User: The target is the sulfurtransferase complex subunit TusC from Gammaproteobacteria.

Target sequence: MTYSICIISTKSPYRGYSAKEALDTVMTSSSYNISTNLLLMGDGVYQIVAAQSPEQLSRKNLAALFKSLPLYGIEKVYVDETSLTERNLNAEQLLPNHEILTTAQLQTLLNKHNRILSF

Starting binder sequence: NRVARGKRLAILWALTALQLMAGKTIAEREAIVDEYSAGFKAKFDPNDPDDREVIEKADRLFGHVRNEIN

The two are predicted to dock like this:
């Protein structure tokens, strides 16, 4: 199976525009029938961490966007295992509808895309 | 919402530029990104605060696309 675009999102959800902009791009791309996948790497893995303390109100808005992705035809979000391990995060801490990839699986996924766009 | 529509259009123009880069030389890729960035922004008024917000989003998106030239 070959996909059109893989969006790689690498930034923490706590600062700047990048996390929201990557999600906007994925949702817009999929809405126009461009076969699109989202991969979280580096600090981007924090975007999919489930609810913590209530002090992170902006995280609630982002979590709602992730939970809405199946409505846009995006059934799961890919997550870099190495990035999780380096940050002492595990699968139980993540929002539903994700798939964690080893480095080899990540390389295989990327090779199935015509274009890559990093945020 | 006019701003939201403009931002979606910026995404679509950036994705179009990214797709057109396939199989092109580095020089051709630079020209495509320059043409699409300038062409998109020309449709908006930088003195209008709402259009300015769209222009700024477009600049960020085309920056990401430009990083993929190499």
């Amino acid at each position: 199976m070959t996909y059109s675009i893989c969006i790689i999102s690498t930034k923490s959800p706590y600062r700047g525009y990048s996390a929201k902009e990557a999600l906007d791009t994925v949702m817009t791309s999929s809405s126009y029938n461009i076969s699109t996948n989202l991969l979280l790497m580096g600090d981007g893995v924090y975007q999919i961490v489930a609810a913590q303390s209530p002090e992170q109100l902006s995280r609630k808005n982002l979590a709602a966007l992730f939970k809405s992705l199946p409505l846009y035809g995006i059934e799961k979000v890919y997550v870099d295992e190495t990035s999780l391990t380096e940050r002492n995060l595990n699968a139980e801490q993540l929002l539903p509808n994700h798939e964690i990839l080893t480095t080899a699986q990540l390389q295989t996924l990327l090779n199935k895309h015509n274009r890559i766009l990093s945020f | 919402n006019r701003v939201a529509r403009g931002k979606r259009l910026a995404i679509l123009w950036a994705l179009t530029a990214l797709q057109l880069m396939a199989g092109k030389t580095i020089a051709e890729r630079e020209a495509i990104v320059d043409e699409y960035s300038a062409g998109f922004k020309a449709k908006f008024d930088p003195n209008d605060p709402d259009d300015r917000e769209v222009i700024e989003k477009a600049d960020r998106l085309f920056g990401h696309v430009r990083n993929e030239i190499n």

Reply: All structures and changes in binding described here are predictions, not measurements.

User: The first round is Arg60→Phe, in binder helix 3. Arg60 lies against target Tyr17 and forms a salt bridge with target Glu21. Is binding diminished?

Reply: Yes, predicted binding is greatly diminished. Phe60 touches target Glu21 and Phe119 but leaves Tyr17. It cannot form the salt bridge, which probably accounts for much of the loss. The starting design remains the parent sequence.

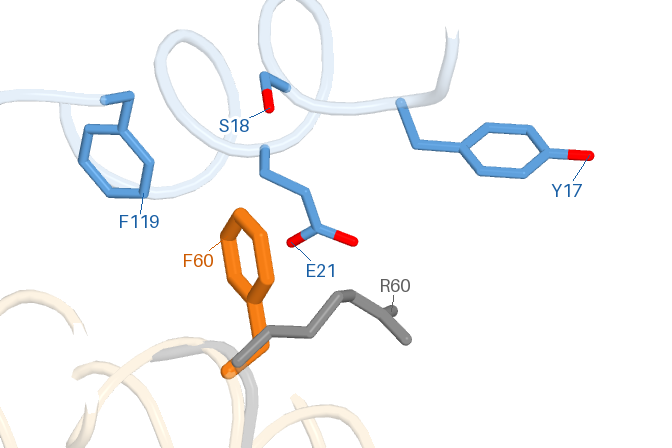
Arg60→Phe, with the old side chain gray, the new one orange, and target Tyr17, Ser18, Glu21 and Phe119 blue. Only one of the repeated predictions is pictured each time, with dashes for its possible hydrogen bonds; the text follows the consensus of the predictions, so the two can differ.

User: Next come Met21→Glu in helix 1 and Val65→Phe in helix 3. Met21 only grazes target Arg115, as Val65 does target Leu117. Is this pair neutral for binding?

Reply: No, it is predicted to be highly detrimental, and the binder can no longer be placed reliably on the target. The added charge, the added bulk or both could be responsible.

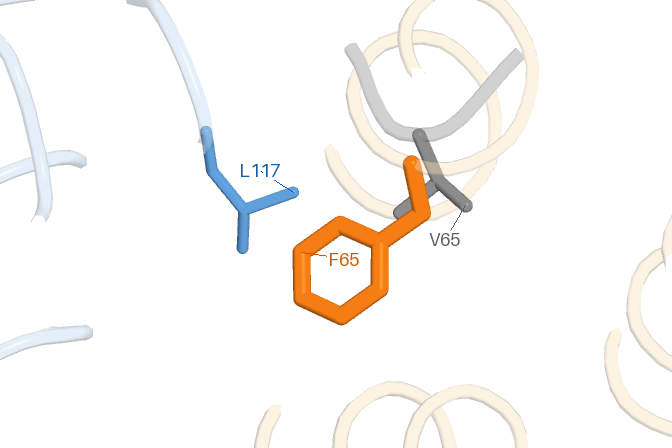
Val65→Phe, shown with target Leu117.

User: Gln19, in binder helix 1, has no consistent contact with the target. Would Gln19→Arg be an upgrade?

Reply: Yes, a predicted upgrade. Arg19 rests against target Tyr3, and binder Leu18 gains a backbone hydrogen bond to target Arg115. The longer side chain seems to extend the interface. Arg19 joins the parent sequence.

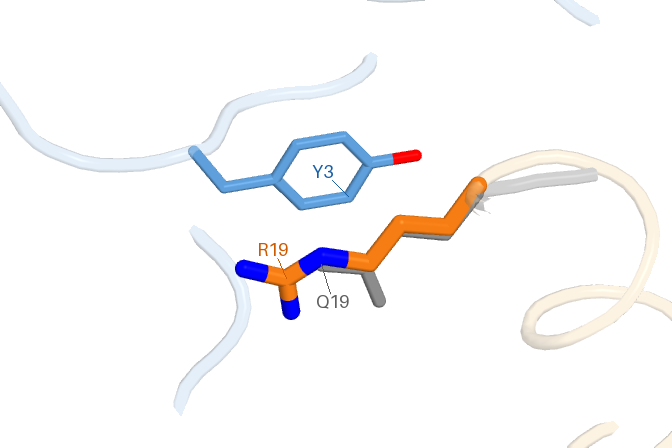
Gln19→Arg, shown with target Tyr3.

User: Now take Leu18→Phe in helix 1 with His64→Arg in helix 3. Leu18 contacts target Arg115 and Leu117, while His64 touches target Phe119 and hydrogen-bonds to the backbone of target Ser118. Does this variant retain, exceed or fall short of the parent sequence's binding?

Reply: It falls short in the prediction. Phe18 adds target Ile5 and Ile116, and Arg64 gains a hydrogen bond to target Ser18 and a salt bridge with target Glu21. However, binder positions 64 and 68 both lose their bonds to the Ser118 backbone. That may outweigh the gains, though neither substitution can be blamed alone.

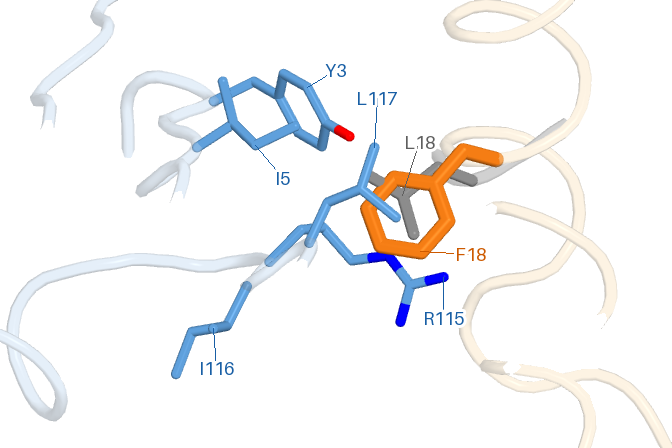
Leu18→Phe, shown with target Ile5, Arg115, Ile116 and Leu117.

User: True or false: Leu18→Val, at that same spot beside target Arg115 and Leu117, would boost affinity.

Reply: False; predicted affinity drops sharply. Val18 keeps both partners and the backbone hydrogen bond, so the contacts do not explain the drop. A shorter, beta-branched side chain may fill the space less well or suit the helix less.

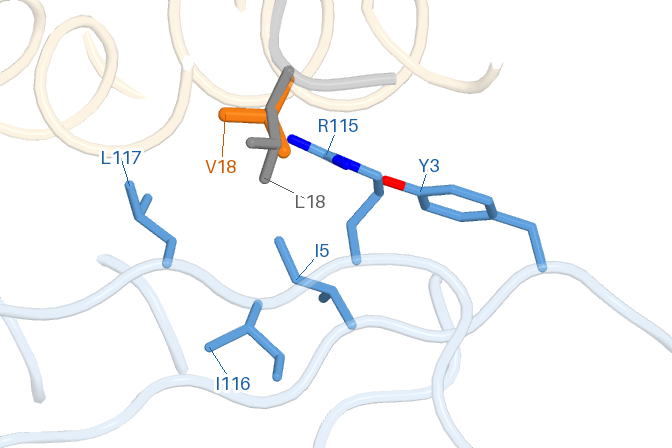
Leu18→Val, shown with target Ile5, Arg115 and Leu117.

User: This round pairs Arg29→Leu in helix 2 with Arg60→Glu. Arg29 sits near the like charge of target Arg115, and Arg60 contacts target Tyr17 and Glu21. Does the variant bind more tightly than the parent sequence?

Reply: No, it is expected to bind far less tightly, and no dependable bound arrangement emerges. Glu60 would plausibly repel target Glu21, although the effect of losing Arg29 cannot be separated out.

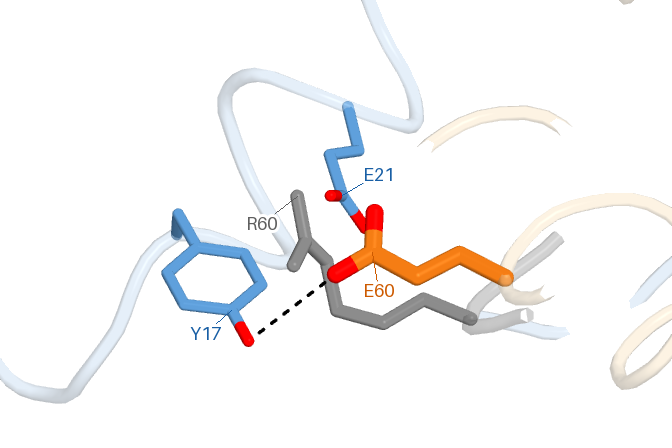
Arg60→Glu, shown with target Tyr17 and Glu21.

User: Arg60→Phe returns, now with Arg19 in the binder. Arg60 still touches target Tyr17 and pairs with target Glu21. Is binding diminished here?

Reply: Yes, computed binding is diminished. Phe60 meets target Ser18, Glu21 and Phe119, but this packing apparently cannot replace the salt bridge and the Tyr17 contact. Binder Leu18 also loses touch with target Leu117.

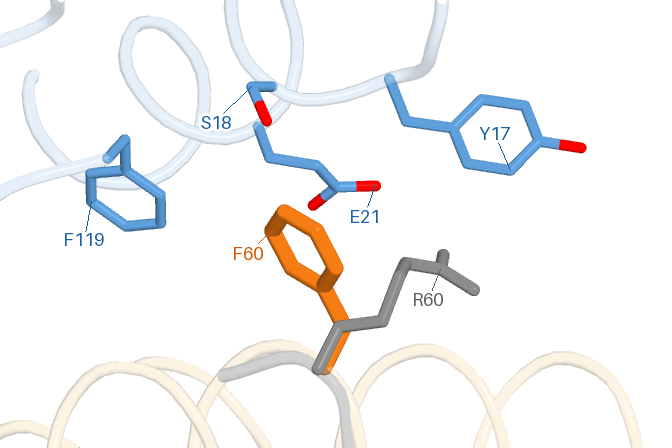
Arg60→Phe, shown with target Tyr17, Ser18, Glu21 and Phe119.

User: Binder His64 bonds to the backbone of target Ser118 and leans on target Phe119. Is His64→Lys a neutral change?

Reply: No, it is predicted to be detrimental. Lys64 keeps the Phe119 contact but loses the hydrogen bond. A flexible lysine probably positions its polar group less precisely than a histidine ring does.

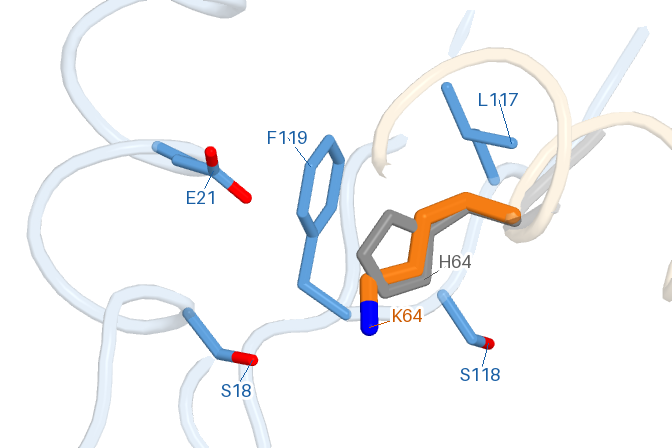
His64→Lys, shown with target Glu21, Ser118 and Phe119.

User: Suppose helix 1 takes Arg8→Ser and Ile11→Gln. Arg8 just brushes target Thr28, while Ile11 nestles against target Asp24, Thr25 and Thr28. Would that be an upgrade?

Reply: No, a large predicted downgrade. Ser8 makes no lasting contact, and Gln11 keeps Asp24 and hydrogen-bonds to Thr28 but gives up Thr25. Binder Lys57 also loses its salt bridge with target Glu21. The patch may prefer nonpolar packing, but either substitution could contribute.

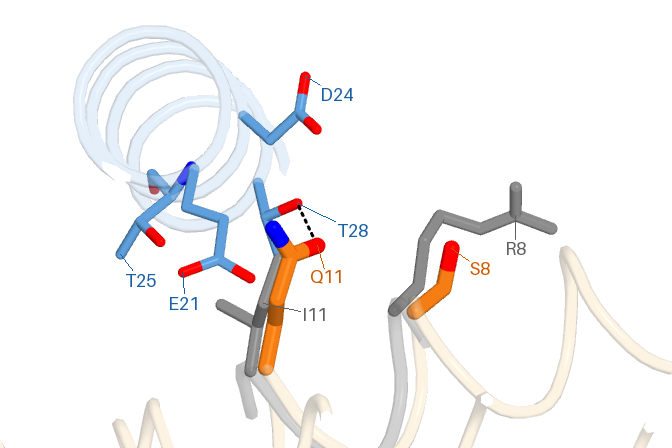
Ile11→Gln and Arg8→Ser, shown with target Asp24, Thr25 and Thr28.

User: Leu61, in binder helix 3, sits against target Phe119. Does the Leu61→Tyr variant bind more tightly than the parent sequence?

Reply: Yes, more tightly, as modelled. Tyr61 keeps Phe119 and also reaches target Glu21, so the larger ring probably covers this surface better. Binder His64 moves its hydrogen bond from target Ser118 to Glu21, and binder Lys57 loses its salt bridge with target Asp24. Tyr61 is carried forward.

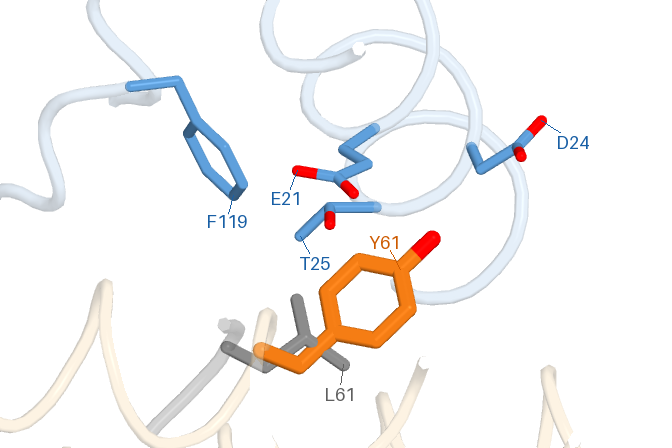
Leu61→Tyr, shown with target Glu21, Asp24, Thr25 and Phe119.

User: Next is Leu18→Phe with Tyr61→Phe. Leu18 contacts target Arg115 and Leu117, and Tyr61 contacts target Glu21 and Phe119. Does binding match, exceed or fall short of the parent sequence's?

Reply: It is predicted to fall far short. Phe61 keeps the same partners and Phe18 adds target Ile116, but binder Leu15 and Arg19 lose target Ile5 and Tyr3, respectively. The ring at 18 may displace helix 1, or the tyrosine hydroxyl may matter; this round cannot distinguish them.

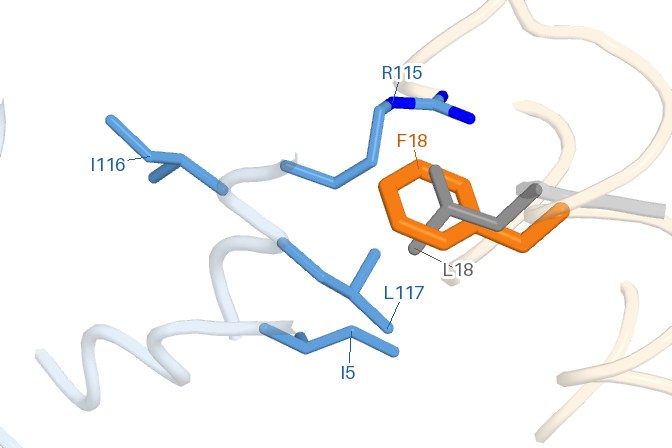
Leu18→Phe, shown with target Ile5, Arg115, Ile116 and Leu117.

User: Binder His64 now hydrogen-bonds to target Glu21 and touches target Phe119. True or false: His64→Asn would boost affinity.

Reply: False; computed affinity goes down. Asn64 stays against Phe119 but makes no hydrogen bond to the target, perhaps because its reach is shorter.

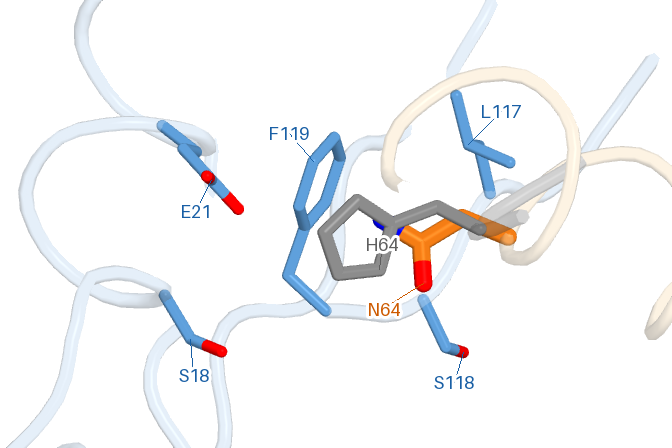
His64→Asn, shown with target Glu21, Ser118 and Phe119.

User: Consider Leu12→Val in helix 1 with Lys57→Ala in helix 3. Leu12 touches target Thr28 and Tyr32, and Lys57 forms a salt bridge with target Glu21. Does this variant bind more tightly?

Reply: Yes, it is predicted to bind more tightly. Val12 keeps only Tyr32, and Ala57 hardly reaches Glu21, so their own contacts do not explain the gain. Binder His64 returns to the target Ser118 backbone and binder Glu68 regains target Ile116, suggesting that the helices settle differently. Both substitutions enter the parent sequence, with neither credited alone.

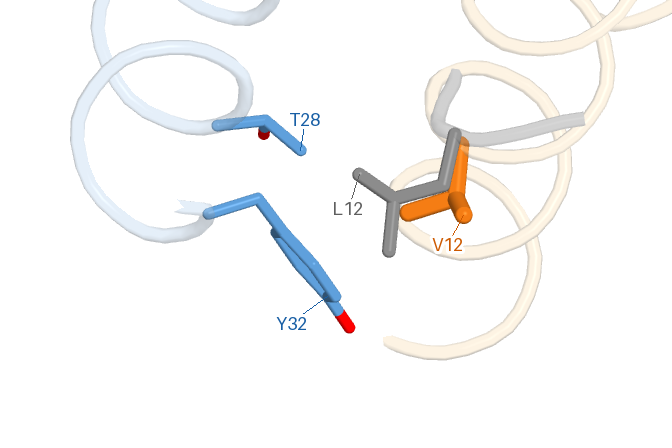
Leu12→Val, shown with target Thr28 and Tyr32.

User: Binder Arg60 still has its contact with target Tyr17 and its salt bridge with target Glu21. Is binding diminished by Arg60→Met?

Reply: Yes, severely so in the prediction. Met60 touches Glu21 without pairing with its charge, and Tyr17 is lost. As with phenylalanine, a nonpolar side chain seems a poor stand-in for arginine here.

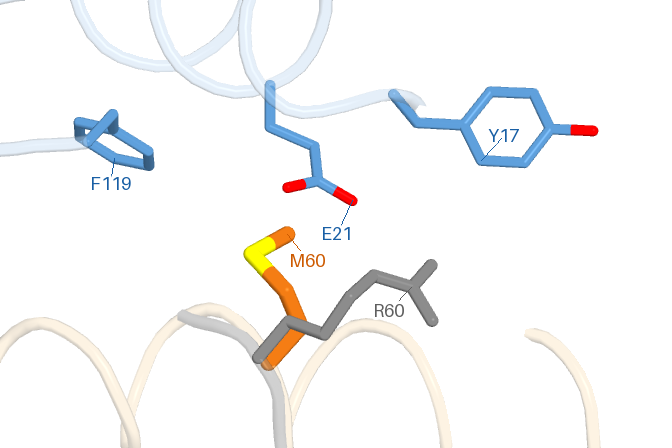
Arg60→Met, shown with target Tyr17, Glu21 and Phe119.

User: Leu15, in binder helix 1, rests on target Thr25 and Ser29. Is Leu15→Val neutral?

Reply: No, it is strongly detrimental to modelled binding. Val15 only skims target Ile5, Thr25, Ser29 and Ile34. It is probably too short to fill leucine's space, and new contacts from binder Leu18 and Arg19 do not compensate.

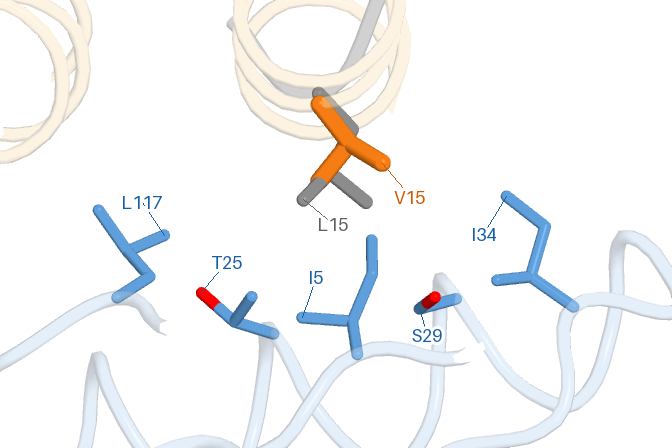
Leu15→Val, shown with target Ile5, Thr25, Ser29 and Ile34.

User: Suppose Ile11→Trp is swapped in, where the isoleucine meets target Asp24, Thr25 and Thr28. Is that an upgrade?

Reply: No, it is a steep predicted downgrade, leaving the binder's position on the target uncertain. Tryptophan is likely too bulky to fit against this target helix.

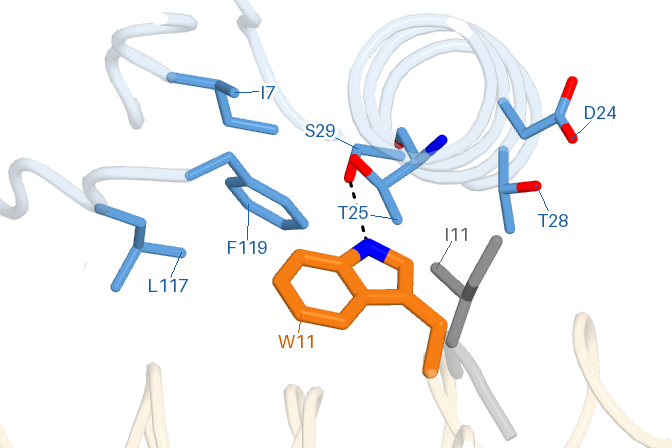
Ile11→Trp, shown with target Asp24, Thr25, Thr28 and Phe119.

User: Binder Ala57 makes only glancing contact with target Glu21. Does Ala57→Asn retain, exceed or fall short of the parent sequence's binding?

Reply: Its computed binding falls far short. Asn57 finds no stable partner, binder His64 switches from target Ser118 to Glu21, and binder Glu68 leaves target Ile116. Those shifts also accompany the favorable Leu61→Tyr, so they are not a sufficient explanation. Asparagine's weak tendency to form helices may contribute.

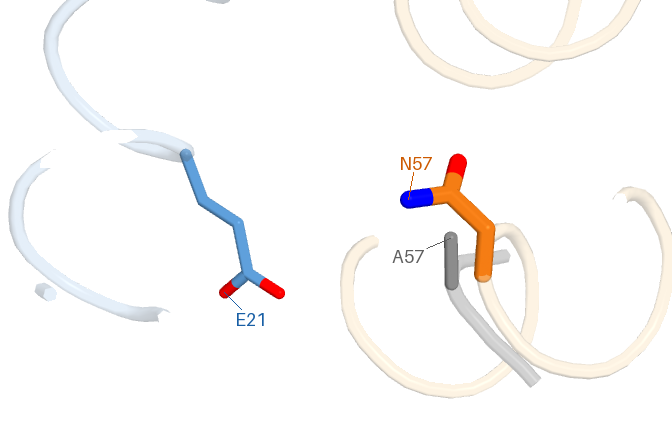
Ala57→Asn, shown with target Glu21.

User: In the parent sequence, His64 bonds to the target Ser118 backbone and touches target Phe119. True or false: His64→Thr would boost affinity.

Reply: False; expected affinity goes down. Thr64 lies against target Leu117 and Phe119, but neither it nor binder Glu68 bonds to Ser118, and binder Leu18 loses its backbone bond to target Arg115. Threonine probably lacks the reach for histidine's hydrogen bond, and the substitution is not kept.

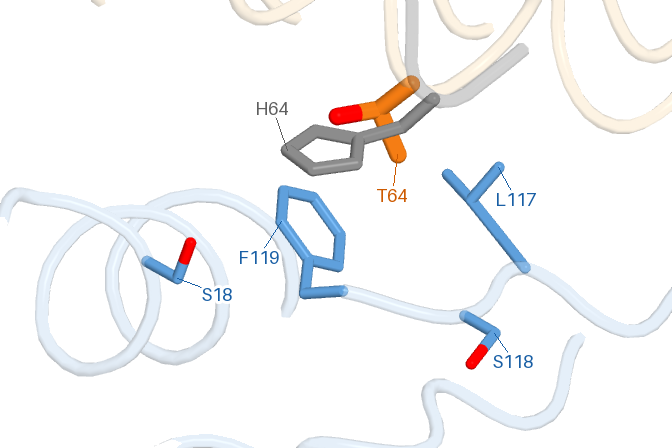
His64→Thr, shown with target Leu117, Ser118 and Phe119.

User: Which design is best overall?

Reply: The one carrying Leu12→Val, Gln19→Arg, Lys57→Ala and Leu61→Tyr. Its predicted binding is far better than the starting design's, and its interface is modelled with confidence.

Final sequence: NRVARGKRLAIVWALTALRLMAGKTIAEREAIVDEYSAGFKAKFDPNDPDDREVIEAADRYFGHVRNEIN

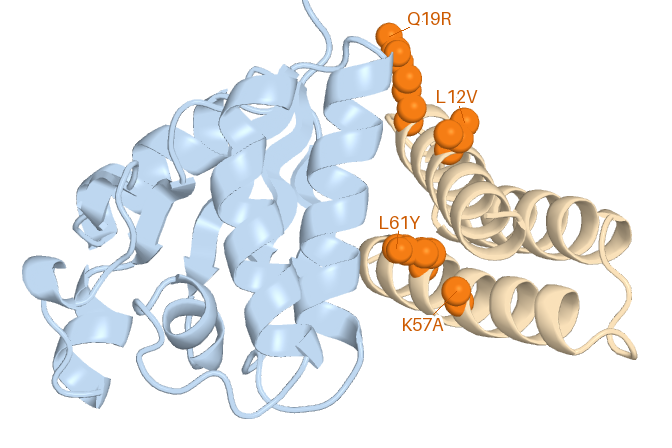
The whole final complex, with the target pale blue, the binder pale orange and the side chains that differ from the start as orange spheres.

User: What does this target want from a binder?

Reply: On binder helix 1, the predictions favor closely fitted aliphatic side chains: Ile11 against target Asp24, Thr25 and Thr28, Leu15 against target Thr25 and Ser29, and Leu18 against target Arg115 and Leu117. Arg19 extends this face to target Tyr3.

On helix 3, they favor a positive Arg60 paired with target Glu21, an aromatic Tyr61 across target Glu21 and Phe119, and a hydrogen-bonding His64, which joins Glu68 at the backbone of target Ser118. The smaller Val12 and Ala57 are favored as a pair, even at the cost of a salt bridge.

The predictions argue against valine at binder positions 15 or 18, tryptophan at 11, asparagine at 57, removing the positive charge at 60, and lysine, asparagine or threonine at 64. Gln11 and Phe18 also fare poorly, though only alongside other substitutions. Side-chain fit and well-placed polar bonds appear to matter more here than simply adding contacts.